# Designing a minibinder against an XkdW family protein

An aspartate marks the most distinctive spot on this target, an XkdW family protein from Bacillaceae. It sits where a hydrophobic strand gives way to a loop of alternating glutamates and glycines, so that greasy and acidic surfaces meet. All structures and binding outcomes described here came from a structure prediction model, and none was measured.

Target sequence: MNIALAIMQLFPNAKPMEDFLVMDEGEGQFIAEWHINAPIPTEEELEKAWEEYLANKSEPKPTPEEIIENLEQENEQLKEKIELIQQALDDLILSGGGL

Starting binder, 87 residues: SPKLFKLSEVEDMSYKDISKEFKKVLKEDEKFFKENKKKFSKKEQKRFKILLKRLAENIKKLKDKEILMDILTLVNQLNFMKERVEQ

Here is the predicted structure of the unmutated complex.
């Protein structure tokens, strides 16, 4: 278990070596300093947070090319939706509000 | 207290560049230990050697944030030990 990463899972905005300090004097990690305005997590809370970190860390990040492809698809879908809305608005105006 | 390496200072670097930087730090700490060995107690000498070995191992296998955080912890612990004997 990496205690600093477990803390960051519980407190996503906390900065290690700034808001808290984890040390290891050769016998395992421990919290040496705590400056977060919240109670220090229990060992059980840290273990749960660590398991959540492990469950989430293996998700692949999209490449820049994949991000561009997804944005292009979203852009095309939005253009299609805009065209449909414009057609509906045009029909409404030309039909004199014929609902 | 000693100056600490912060995650914010290295998180924008590639792992290759981080590894290169901490290989330099490892060599400096190894040199410091050789030059100042007698200023450490026998217990501290053993601890310093263990931390150096772990740092070297983690630098070689640096591939993710978990190992990066372990490297930062080890380097900063070594800095605490160096500060103690420099005073």
């Amino acid at each position: 278990m990496n205690i600093a990463l477990a803390i960051m899972q519980l407190f996503p905005n906390a900065k290690p070596m700034e808001d808290f300090l984890v040390m290891d004097e050769g016998e395992g990690q421990f919290i040496a300093e705590w400056h977060i305005n919240a109670p220090i997590p229990t060992e059980e809370e840290l273990e749960k947070a660590w398991e959540e970190y492990l469950a989430n860390k293996s998700e692949p990040k999209p490449t820049p090319e994949e991000i561009i492809e997804n944005l292009e698809q979203e852009n095309e879908q939005l253009k299609e939706k805009i065209e449909l809305i414009q057609q509906a608005l045009d029909d409404l105006i030309l039909s004199g509000g014929g609902l | 207290s000693p100056k600490l390496f912060k995650l914010s200072e290295v998180e924008d670097m590639s792992y290759k560049d981080i590894s290169k930087e901490f290989k330099k730090v490892l060599k400096e700490d190894e040199k410091f230990f050789k030059e100042n060995k007698k200023k450490f107690s026998k217990k501290e000498q053993k601890r310093f050697k263990i931390l150096l070995k772990r740092l070297a191992e983690n630098i070689k296998k640096l591939k993710d944030k978990e190992i990066l955080m372990d490297i930062l912890t080890l380097v900063n612990q070594l800095n605490f030990m160096k500060e103690r004997v420099e005073q």

In the starting model, the binder's helix 3 ran across the target's helical Leu5 and the strand bearing Leu21 and Met23. Helix 2 faced the acidic loop that begins at the target's Asp24, while the binder's N-terminal loop lay near the target's Pro16, Met17 and Glu18. Each variant was made from the working design, meaning the best one so far, and compared with it.

## Helix 3 along the target's strand

The first substitution was Q77S, in helix 3, where the binder's glutamine had rested against the target's Asp24 and Glu25. Computed binding went up sharply, and the variant became the working design. Ser77 formed a hydrogen bond to the backbone of Asp24, while the binder's Leu51 and Thr73 gained contact with the target's Asp24 and Val22, respectively. A short side chain probably let the helix settle closer, with its hydroxyl placed to meet the target's main chain.

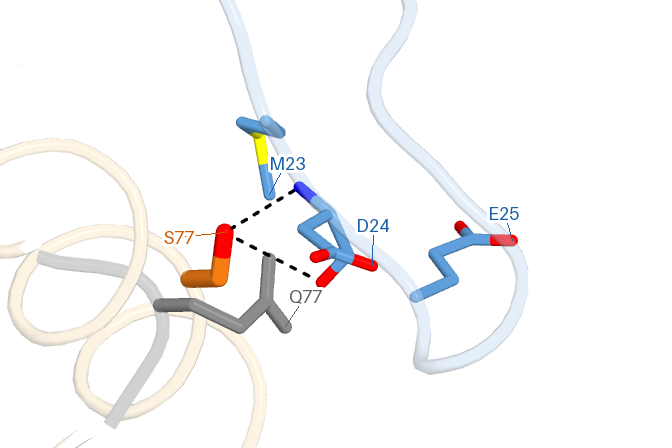
Q77S beside the target's Met23, Asp24 and Glu25, with the old side chain in gray, the new one in orange and target residues in blue. Dashes in these pictures mark polar contacts in a single prediction; a bond that most other predictions lack is treated as absent in the text.

D70E/F80M changed two more positions on helix 3. Asp70 had hydrogen-bonded to the target's Asn2 and Gln29, and Phe80 had covered the target's Leu21 and Met23. The modelled interface deteriorated, so neither substitution was kept. Glu70 retained the bond to Gln29 but lost Asn2 and brought its negative charge near the target's Asp24. Met80 reached only Met23, and a backbone hydrogen bond from the binder's Glu66 to Asn2 disappeared. Charge repulsion and reduced hydrophobic cover were both plausible costs, which this variant could not separate.

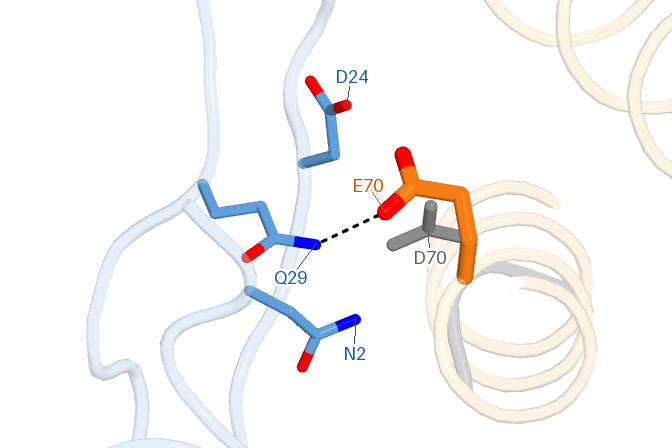
D70E with the target's Asn2, Asp24 and Gln29.

K65E reversed a charge near the start of helix 3, where the lysine had leaned on the target's Leu5. By the score, the variant was about level with the working design, which kept its lysine. Glu65 still touched Leu5 and added packing and a hydrogen bond with the target's Tyr53, but the binder's Glu66 lost its own packing against that ring. One contact seemed to have been traded for another.

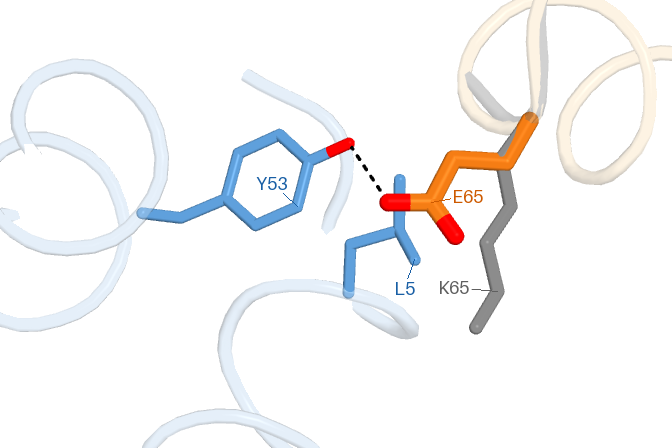
K65E with the target's Leu5 and Tyr53, the old binder laid onto the new pose.

## Around the target's Asp24 and Met23

In helix 2, L51A shortened a leucine that lay against the target's Asp24. This variant was superior by the score and became the working design, now carrying Ser77 and Ala51. The alanine only grazed the target's Asp24 and Gly26. Elsewhere, the binder's Arg47 gained packing and a salt bridge with the target's Glu27, and its Thr73 reached Asp24, although its Arg54 lost a hydrogen bond to the Gly26 backbone. Removing a bulky nonpolar group from beside a carboxylate may have let the acidic loop fit its neighbors better.

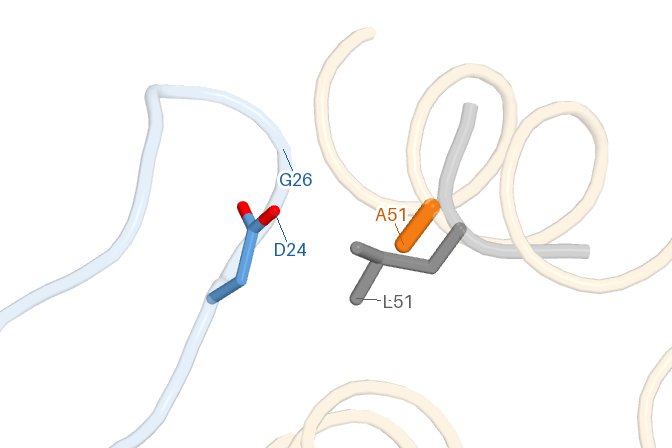
L51A next to the target's Asp24 and Gly26.

F80L returned to the binder's phenylalanine spanning the target's Leu21 and Met23, this time as a lone substitution. Computed binding went down, and Phe80 stayed. Leu80 touched only Met23, and the binder's Leu4 lost contact with the target's Met17. Methionine at position 80 had also missed Leu21, which suggested that the broad aromatic ring was needed to cover both strand residues.

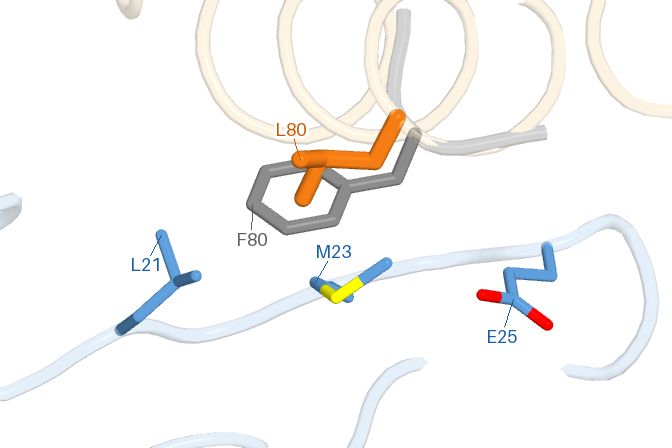
F80L with the target's Leu21, Met23 and Glu25.

S77Q put glutamine back in place of the serine, which lay against the target's Met23 and Asp24 and bonded to the Asp24 backbone. The variant was far inferior by the score and was discarded. The model could no longer place the binder with confidence, so no new contacts could be read. The result agreed with the first variant in suggesting that this spot had little room for a long side chain.

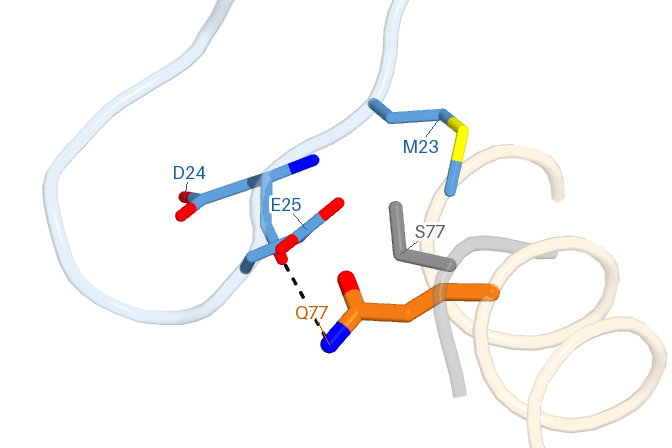
S77Q with the target's Met23, Asp24 and Glu25.

## The flanks of helix 3

L72E introduced a charge where the binder's leucine met the target's Met17. The modelled interface deteriorated badly, and the leucine was retained. Glu72 still touched Met17, but the binder's Lys6, Leu7 and Lys65 lost their respective contacts with the target's Glu18, Pro16 and Leu5. A carboxylate is costly to shield from water, and placing one against methionine probably unsettled this whole flank.

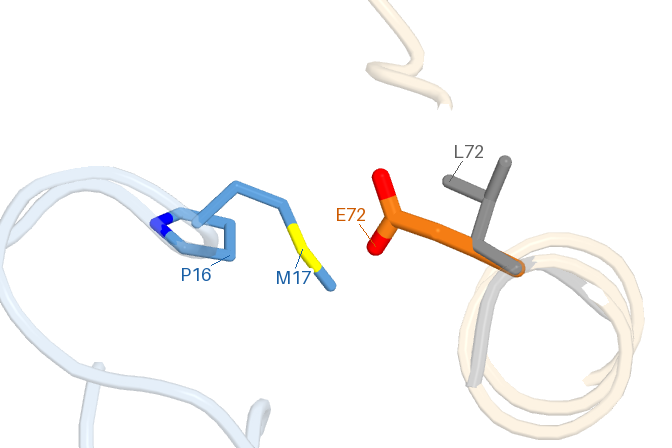
L72E near the target's Pro16 and Met17.

Farther along helix 3, M81L replaced a methionine that lay against the target's Glu25. Computed binding dropped steeply, leaving the working design as it was. Leu81 made no consistent contact with the target. The binder's Ser77, Arg47 and Leu4 lost packing against the target's Asp24, Glu27 and Met17, respectively, while its Arg54 gained packing and a backbone hydrogen bond at the target's Gly26. Leucine is branched and shorter than methionine, so it may have been unable to reach Glu25, allowing the loop to shift.

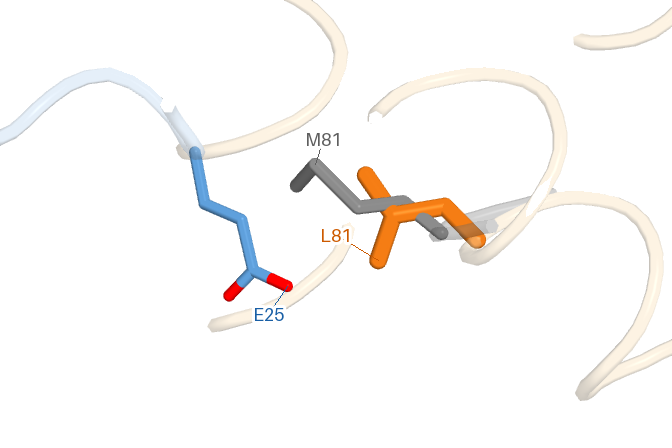
M81L beside the target's Glu25.

E66R/L72Y altered two helix 3 residues together. Glu66 had touched the target's Leu5, Trp50, Tyr53 and Lys57, with a hydrogen bond to Tyr53, a salt bridge to Lys57 and a backbone hydrogen bond to Asn2. Leu72 had rested on the target's Met17. By the score the pair was far inferior, and it was dropped. No reliable binding arrangement emerged. Arginine could have repelled Lys57 and tyrosine could have crowded Met17, but neither was tested alone.

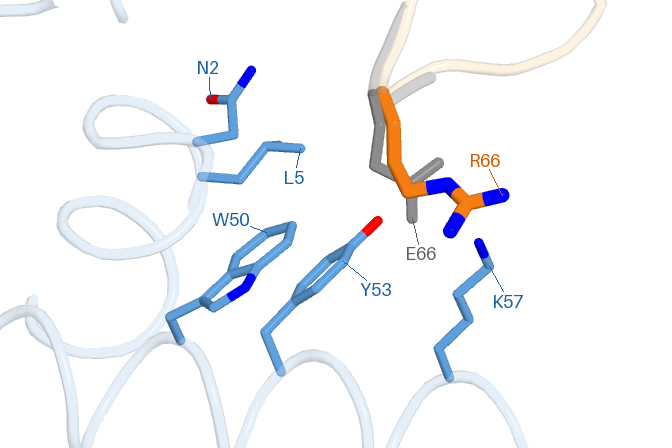
E66R with the target's Asn2, Leu5, Trp50, Tyr53 and Lys57, the variant laid onto the earlier design's pose.

## The rim of the interface

K43R/R84Y involved residues on either side of the acidic loop. Lys43, in helix 2, had only brushed the target's Glu27, whereas Arg84, in helix 3, had formed a salt bridge with the target's Glu25. Computed binding went down, and both original residues stayed. Arg43 gained a salt bridge to Glu27, but Tyr84 found no lasting partner, and the binder's Leu4 lost the target's Met17. The new ion pair apparently did not make up for what was lost, though the separate effects remained unknown.

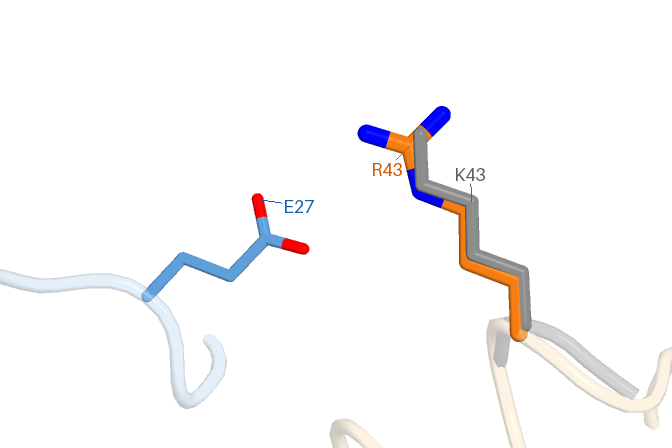
K43R with the target's Glu27.

In the binder's N-terminal loop, F5M replaced a phenylalanine that made only glancing contact with the target's Met17. The modelled interface was essentially unchanged, and the substitution was not adopted. Met5 was just as marginal a contact, so the position probably contributed little with either side chain.

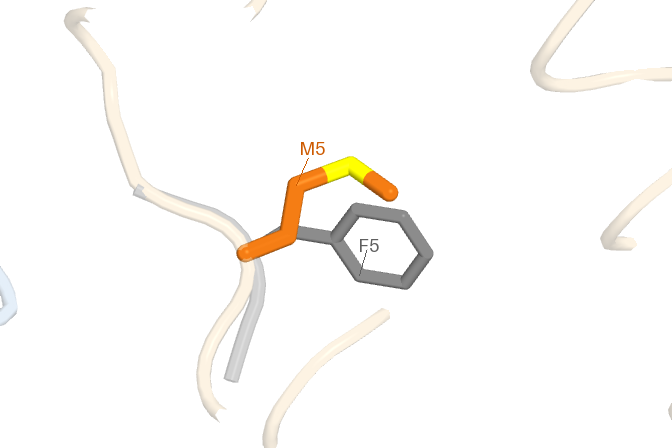
F5M, with no target residue close enough to be drawn.

I50F placed an aromatic ring in helix 2, where isoleucine had sat against the target's Gly26. The variant proved inferior by the score, so Ile50 remained. Phe50 touched the same glycine and gained nothing else. The contacts did not explain the decline, although a large rigid ring may have fitted poorly against the loop's backbone.

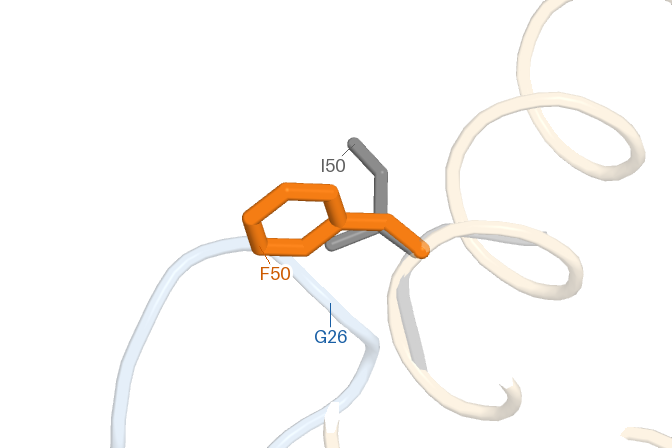
I50F against the target's Gly26.

## Helices 2 and 3 at the acidic loop

R54K/T73I changed one residue in each helix. The binder's Arg54 had formed a salt bridge with the target's Asp24, and its Thr73 had touched the target's Val22, Met23 and Asp24. The modelled interface improved, and both substitutions joined Ser77 and Ala51 in the working design. Lys54 preserved the salt bridge, while Ile73 kept the threonine's partners and added the target's Gln29. The binder's Met69 also gained the target's Asn2 and Ala4, although its Leu4 lost Met17 and its Glu66 lost the backbone bond to Asn2. Isoleucine is branched like threonine but larger and nonpolar, so fuller packing along the strand was a plausible reason. Neither substitution could be credited alone.

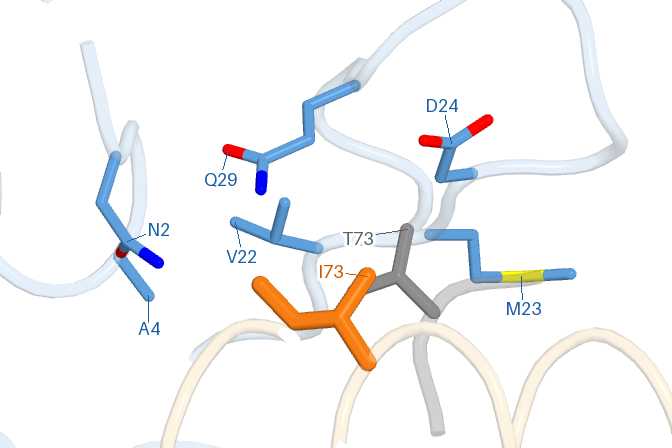
T73I among the target's Asn2, Ala4, Val22, Met23, Asp24 and Gln29.

R47I/R84E replaced two binder arginines, Arg47 having made a salt bridge with the target's Glu27 and Arg84 with its Glu25. Computed binding fell a long way, and the arginines were kept. Ile47 lay against Glu25, Glu84 had no stable contact, and the binder's Leu4 lost the target's Leu21. The binder's Lys54 did gain packing and a backbone hydrogen bond at the target's Gly26. Losing both salt bridges while adding a negative charge near an acidic loop was the likely cost, with each position's share unresolved.

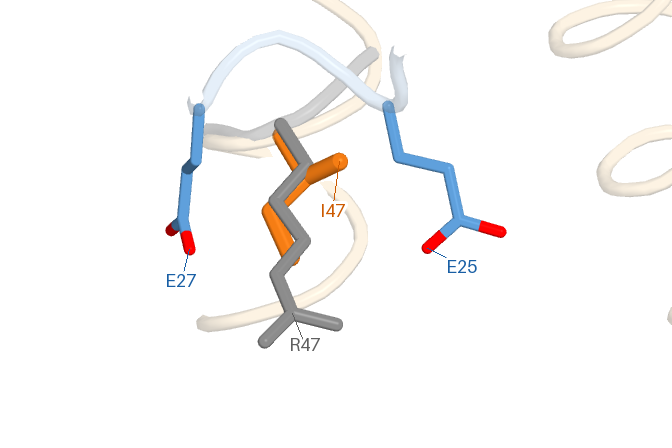
R47I with the target's Glu25 and Glu27.

I50N/I67L paired a substitution at the binder residue touching the target's Gly26 with one at a helix 3 position that had no regular target contact. Computed binding held about steady, and the working design stayed the same. Asn50 still met Gly26, and Leu67 remained out of contact. Set beside the phenylalanine variant, this suggested that modest size mattered more than hydrophobicity at position 50, though the accompanying substitution left some doubt.

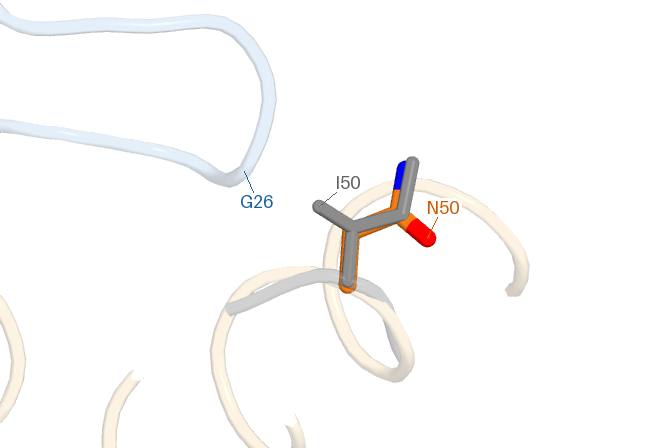
I50N against the target's Gly26.

D64S/S77E changed Asp64, a binder loop residue that skimmed the target's Lys57, along with Ser77, which nestled against the target's Met23 and Asp24 and bonded to the latter's backbone. The modelled interface deteriorated severely, and the pair was rejected. The binder's placement became too uncertain to assign contacts. Glutamate would combine the length of glutamine with a charge repelled by Asp24, making it the likelier cause, but a contribution from D64S could not be excluded.

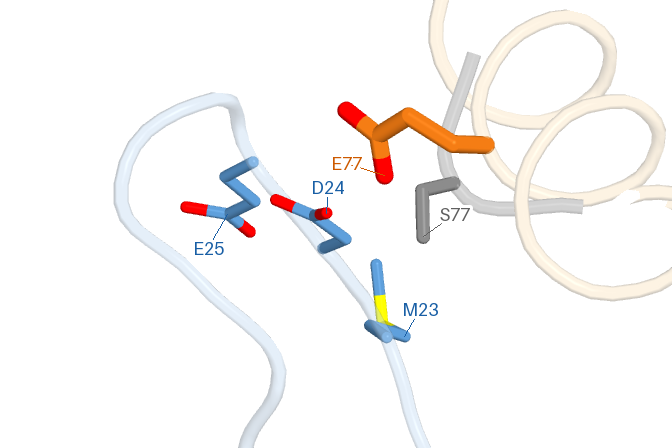
S77E with the target's Met23, Asp24 and Glu25.

## The interface as a whole

The best design overall carried L51A/R54K/T73I/Q77S. It was far superior to the starting binder by the score, and its interface was predicted with confidence.

Final binder sequence: SPKLFKLSEVEDMSYKDISKEFKKVLKEDEKFFKENKKKFSKKEQKRFKIALKKLAENIKKLKDKEILMDILILVNSLNFMKERVEQ

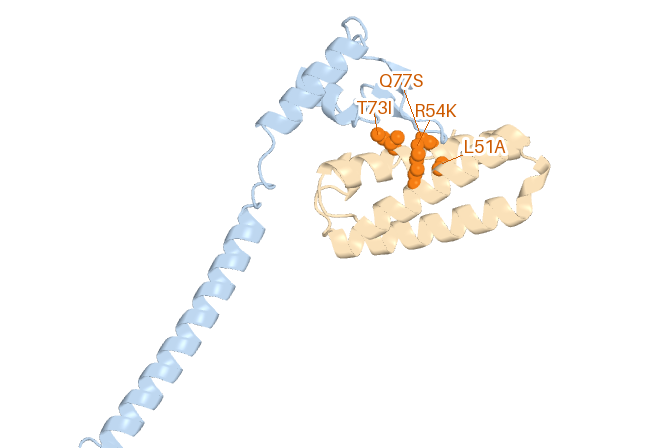
The whole final complex, with the target in pale blue, the binder in pale orange and the side chains that differ from the start as orange spheres.

The predictions favored small side chains close to the target's Asp24: serine at binder position 77, bonding to the backbone, and alanine at 51. Around them they favored hydrophobic cover from helix 3, with Phe80 over the target's Leu21 and Met23, Leu72 on its Met17 and flexible Met81 reaching its Glu25. Ile73 along the strand was favored in combination with Lys54, and Met69 covered the target's Leu5 and Pro16, though it was never varied.

The preferred models also matched the target's charges, placing the binder's Lys54, Arg84 and Arg47 against Asp24, Glu25 and Glu27, respectively. The binder's Glu66 paired with the target's Lys57, and its Asp70 with the target's Asn2 and Gln29. Support for these polar residues came from contacts and paired substitutions, so their individual worth was less certain. Binder positions 5 and 65 tolerated the replacements tried.

The predictions disfavored long side chains at binder position 77, a charge at 72, leucine at 80 or 81 and an aromatic ring at 50, as well as combinations that removed salt bridges to the acidic loop or brought more negative charge toward it.